# Shaping a minibinder against a Rhodospirillales lysozyme

The target is a lysozyme from Rhodospirillales, possibly a single domain of it.

Target sequence: MSITTLRAELVRDEGLRLKPYRCTAGKLTIGIGRNIEDRGISEATALQMLDEDIAGLSAELDRAIPWWRNLSDARQRALINMAMMGVPRLLGFRRMLAALQAGDYAAAAAESLASKWADQTDGIEDGRPGARSTRVADMIRKG

Starting minibinder: MNYRKMTVEEVAEHLFDNEPGSRSDSLEKAKDILSMYAAGKTIEDLFAYLDGWRQEPSDAAKAAIAES

All structures and binding effects described here are computed, and however reasonable they look, none has been measured.

## 1. S22->A and E28->K

Binder S22, in a loop, hydrogen-bonds to target E111, while E28 on the binder's second helix forms a salt bridge with target R95. With both mutated, the model finds binding far less likely and offers no reliable pose. Alanine lacks the hydroxyl and lysine brings a positive charge toward R95, so either could be responsible. The starting design remains the current lead.

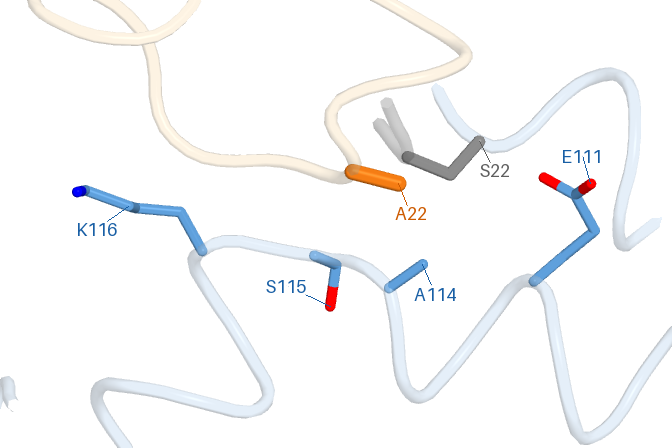
S22->A on the earlier pose near target E111 and A114–K116, with the old side chain gray, the new one orange and the target blue. Only one of the repeated predictions is pictured each time, with dashes for its possible hydrogen bonds; some don't hold up in repeat predictions, and the text doesn't count them.

## 2. D25->N and R54->I

Binder D25, on helix 2, rests against target F93 and R95 and hydrogen-bonds to the backbone of R94 and R95. The binder's loop residue R54 contacts target L91. Computed binding drops sharply, leaving the placement uncertain. Asparagine avoids the like charge of nearby target E111, but may accept those backbone bonds less well. Replacing R54 could also contribute.

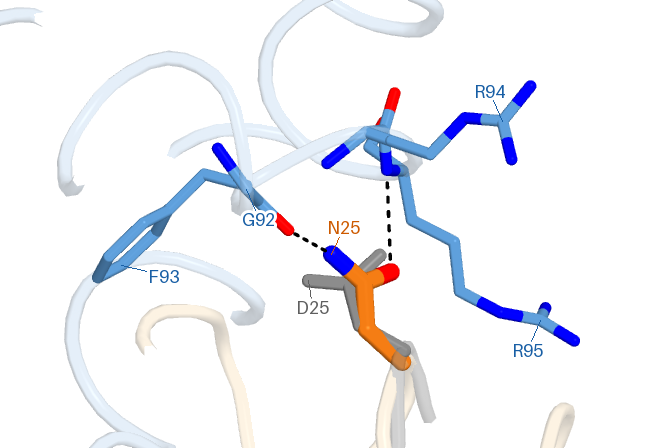
D25->N beside target G92–R95.

## 3. S24->E and W53->H

Binder S24, early in helix 2, also hydrogen-bonds to target E111, and the loop residue W53 lies against target G92 and R94. This variant comes out far behind in the prediction, without a dependable pose. Glutamate probably repels E111, and histidine offers less packing surface.

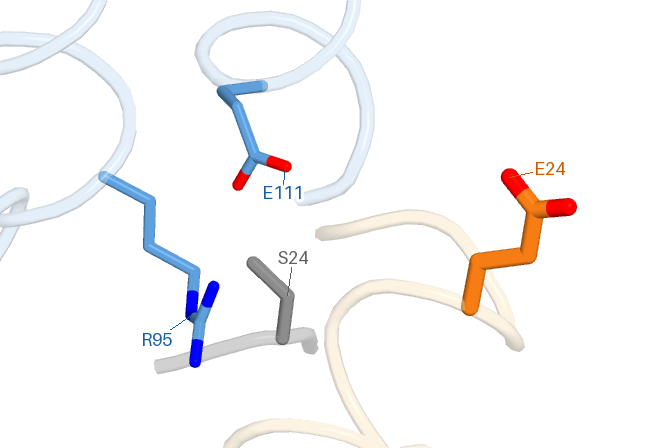
S24->E on the earlier pose, with target R95 and E111.

## 4. F16->Y and D25->I

F16, on binder helix 1, leans on target S115 and K116, while D25 holds the R94–R95 backbone. The pair is expected to reduce affinity greatly, and no convincing complex forms. Tyrosine adds only a hydroxyl, whereas isoleucine removes all side-chain hydrogen bonding, making it the likelier cause.

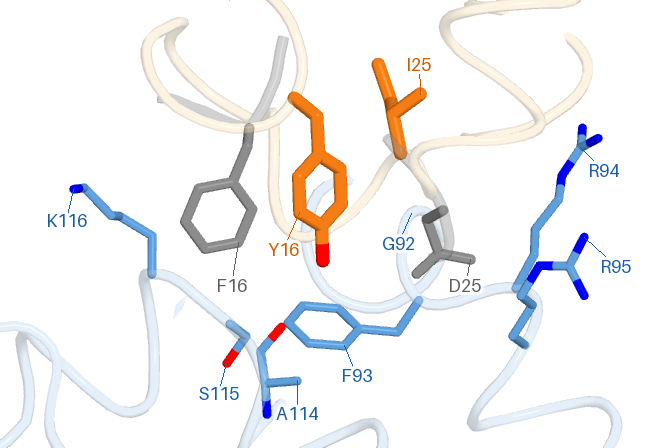
D25->I and F16->Y on the earlier pose, with target G92–R95 and A114–K116.

## 5. Q55->W and A61->V

The binder's loop residue Q55 only grazes target P88 and G92, and A61 in helix 4 has no lasting target contact. Computed binding goes up, and this variant becomes the current lead, with both mutations kept. W55 still just brushes the same residues and V61 stays out of the interface, so their contacts do not explain the gain.

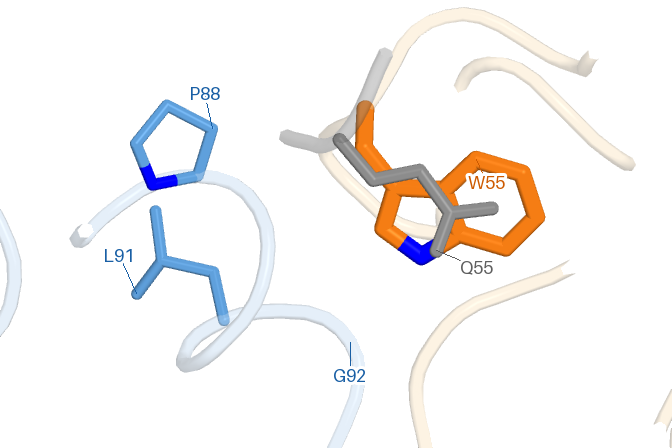
Q55->W near target P88, L91 and G92.

## 6. F16->M and R54->K

In the current lead, F16 covers target S115 and K116, and R54 both touches target L91 and hydrogen-bonds to the backbone of A64. The mutations are predicted to impair binding and are dropped. M16 keeps only S115, while K54 loses both partners and merely skims P88. Binder W55 picks up target R89, apparently too little to offset losing the broad ring and the longer-reaching guanidinium.

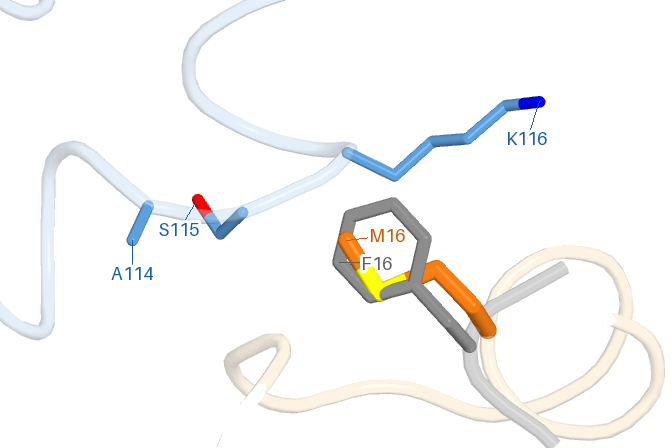
F16->M beside target A114–K116.

## 7. P20->N and S35->R

Binder P20 sits in a loop against target R89 and G92; S35, on helix 2, makes no consistent contact. This variant comes out behind in the prediction. N20 retains R89 but loses G92, and R35 finds no steady partner. Proline may help by stiffening the loop as well as by packing.

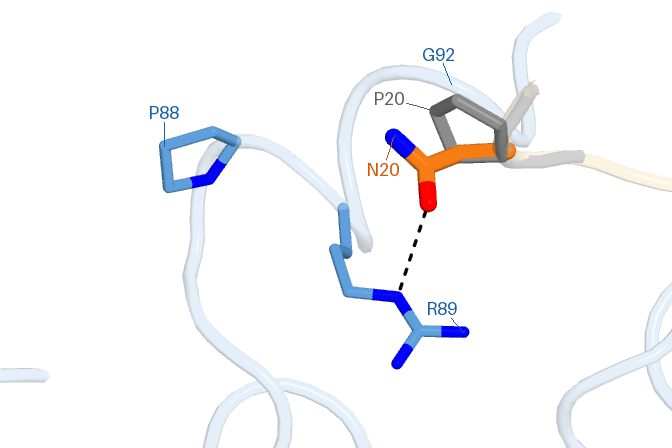
P20->N near target P88, R89 and G92.

## 8. S24->T and D25->I

These binder neighbors hydrogen-bond to target E111 and the R94–R95 backbone, respectively. By the model, the variant is much less likely to bind, and its position is unresolved. Threonine keeps a hydroxyl, so suspicion again falls on I25, although the extra methyl at 24 could crowd the site.

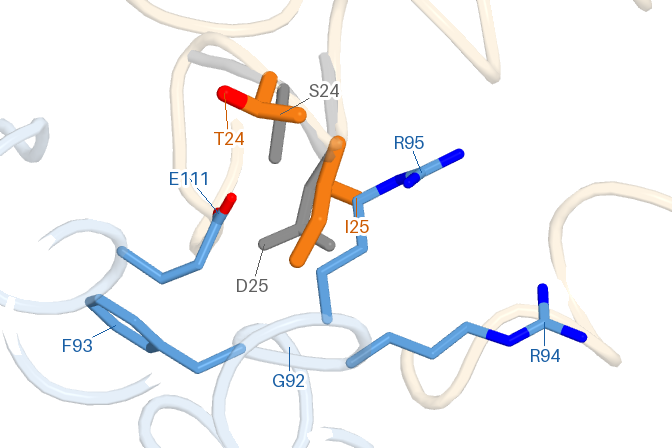
D25->I and S24->T on the earlier pose, with target G92–R95 and E111.

## 9. F16->E and S22->A

Binder F16 contacts target S115 and K116, and S22 bonds to E111. Computed binding falls steeply, with no trustworthy pose. Glutamate could in principle pair with K116, but losing a packing ring and a hydrogen bond together probably outweighs that.

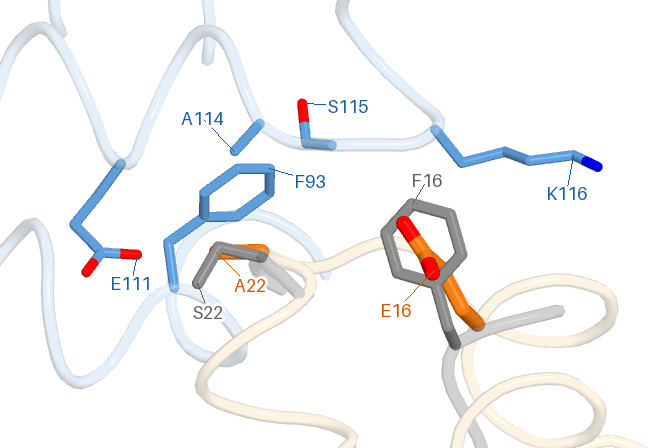
S22->A and F16->E near target F93, E111 and A114–K116.

## 10. G21->R and E28->Y

The binder's loop residue G21 lightly touches target G92, F93 and S115, while E28 pairs with R95. The prediction puts this variant well behind and cannot place it securely. Arginine may not fit where glycine sat, and it adds positive charge to face an already basic patch. Tyrosine also gives up the salt bridge.

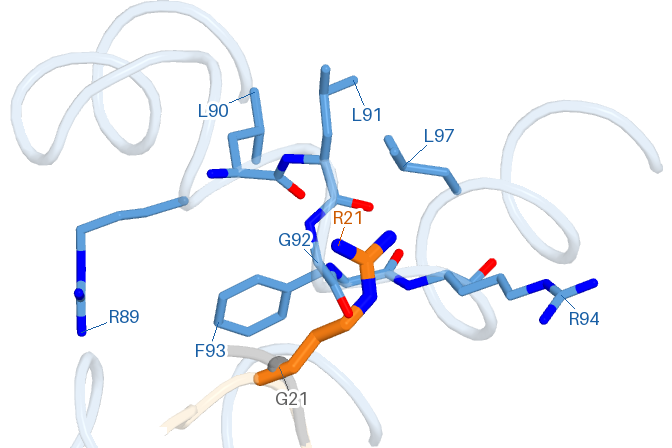
G21->R on the earlier pose, alongside target R89–R94 and L97.

## 11. P20->M and E28->L

Binder P20 rests on target R89 and G92, and E28 supplies the salt bridge to R95. The mutations are expected to reduce affinity, so neither is kept. M20 reaches target M85, R89, W117 and Q120, and new backbone hydrogen bonds join M20 to W117 and binder G21 to target K116. However, L28 hardly meets R95, and binder D17 loses its salt bridge to K116. The loop seems to shift, gaining contacts at the expense of more useful ones.

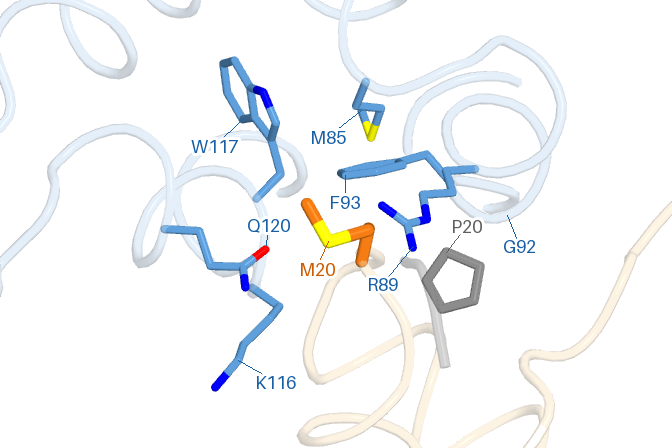
P20->M among target M85, R89, K116, W117 and Q120.

## 12. G21->M and E28->F

Binder G21 skims target G92, F93 and S115, and E28 engages R95. A large loss of binding is predicted, with no settled pose. Methionine is uncharged, so the common problem at 21 may be bulk or lost backbone freedom. Both replacements came with an aromatic at 28, however, which could equally be the trouble.

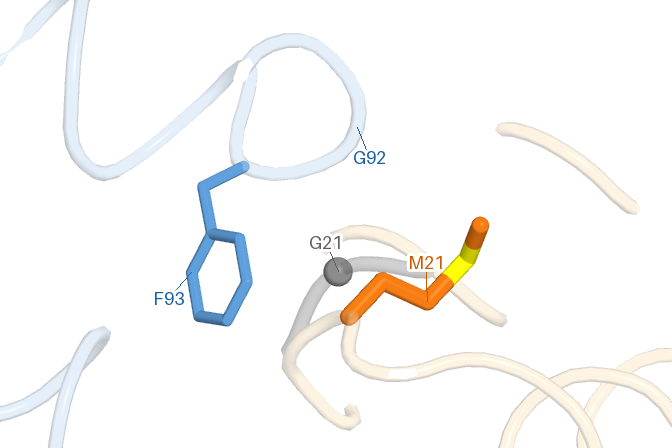
G21->M next to target G92 and F93.

## 13. D25->W and W53->Y

Binder D25 bonds to the target's R94–R95 backbone, and W53 in the current lead contacts R94. Computed binding goes far down, and the model finds no clear arrangement. An indole probably cannot fit or satisfy the aspartate's site, while the aromatic swap at 53 looks milder.

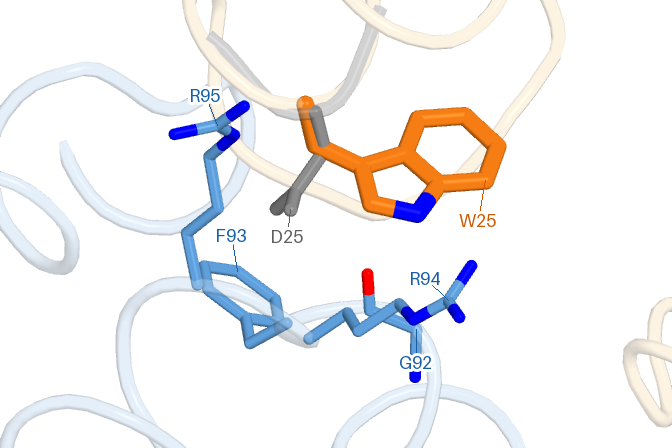
D25->W on the earlier pose, against target G92–R95.

## 14. S22->L and D25->E

Binder S22 hydrogen-bonds to target E111, close to where D25 meets F93 and R95. The variant is far less likely to bind, by the model, and lacks a credible pose. Leucine cannot replace the hydroxyl. Glutamate preserves the charge at 25, but may overshoot the backbone and approach E111.

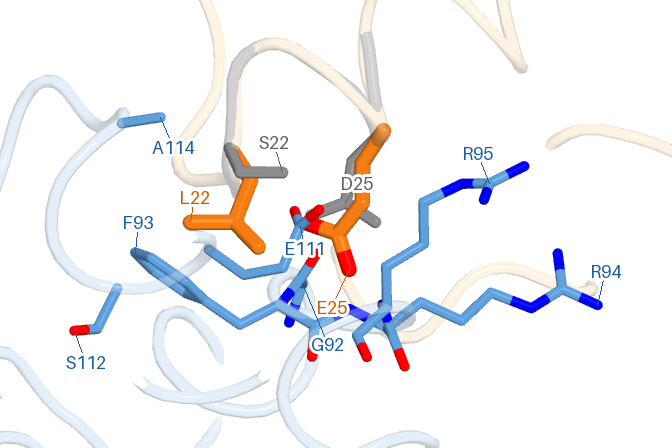
S22->L and D25->E on the earlier pose, with target G92–R95, E111 and A114.

## 15. P20->L and D25->A

Binder P20 contacts target R89 and G92, while D25 fastens onto R94 and R95. The pair is predicted to impair binding severely, leaving the pose in doubt. Earlier replacements of P20 still gave a defined complex, which points toward the missing carboxylate at 25.

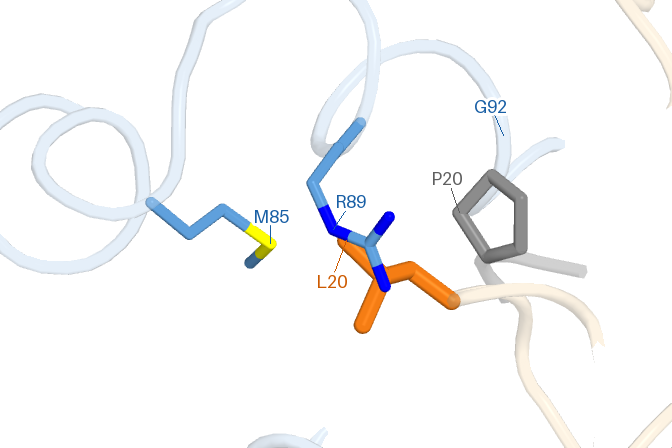
P20->L on the earlier pose, near target M85, R89 and G92.

## 16. E28->I and K29->R

On binder helix 2, E28 forms its salt bridge with target R95, and K29 has no stable partner. This variant comes out far ahead in the prediction and becomes the current lead. I28 packs against R95, and R29 hydrogen-bonds to the backbone of target G92, although binder W53 leaves R94. The salt bridge is evidently dispensable here. Isoleucine may suit the hydrocarbon stretch of R95 while the guanidinium at 29 adds an anchor, but their contributions cannot be separated.

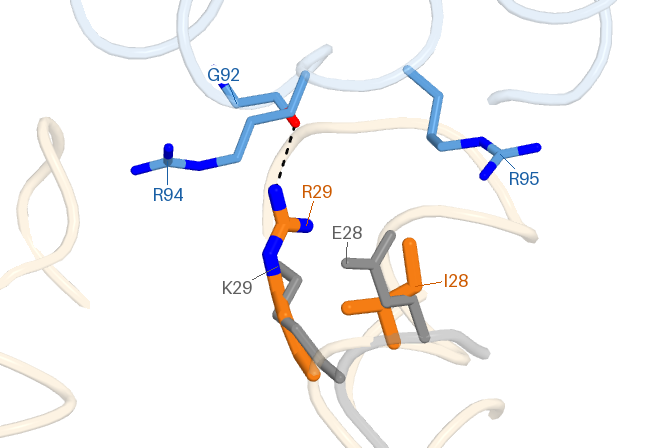
E28->I and K29->R with target G92, R94 and R95.

## What this target wants

The best design carries Q55->W, A61->V, E28->I and K29->R. Its predicted binding is far better than the start's, and its interface is modelled with confidence.

Final sequence: MNYRKMTVEEVAEHLFDNEPGSRSDSLIRAKDILSMYAAGKTIEDLFAYLDGWRWEPSDAVKAAIAES

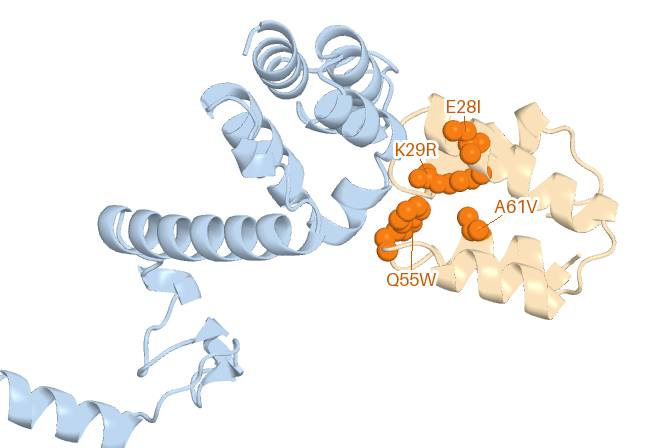
The final complex, with the target pale blue, the binder pale orange and the mutated side chains as orange spheres.

Because the mutations came in pairs, preferences at single positions are inferences. The predictions favor a core of short polar binder side chains: serines at 22 and 24 for target E111, and aspartate at 25 for the R94–R95 backbone. Every variant altering one of these lost its defined pose. Between them, binder R23 makes a backbone hydrogen bond with target A114.

Around that core, the model favors F16 against target S115 and K116, D17 paired with K116, P20 against R89 and G92, and glycine at 21. Isoleucine at 28 with arginine at 29 suits target R95 and G92. Binder R54 contacts L91, and W55 now settles against P88 and G92.

The predictions argue against bulk at 21, lysine or aromatics at 28, an acid facing E111 from 24, and even conservative replacements for D25. They also caution against gaining loop contacts at the cost of existing anchors.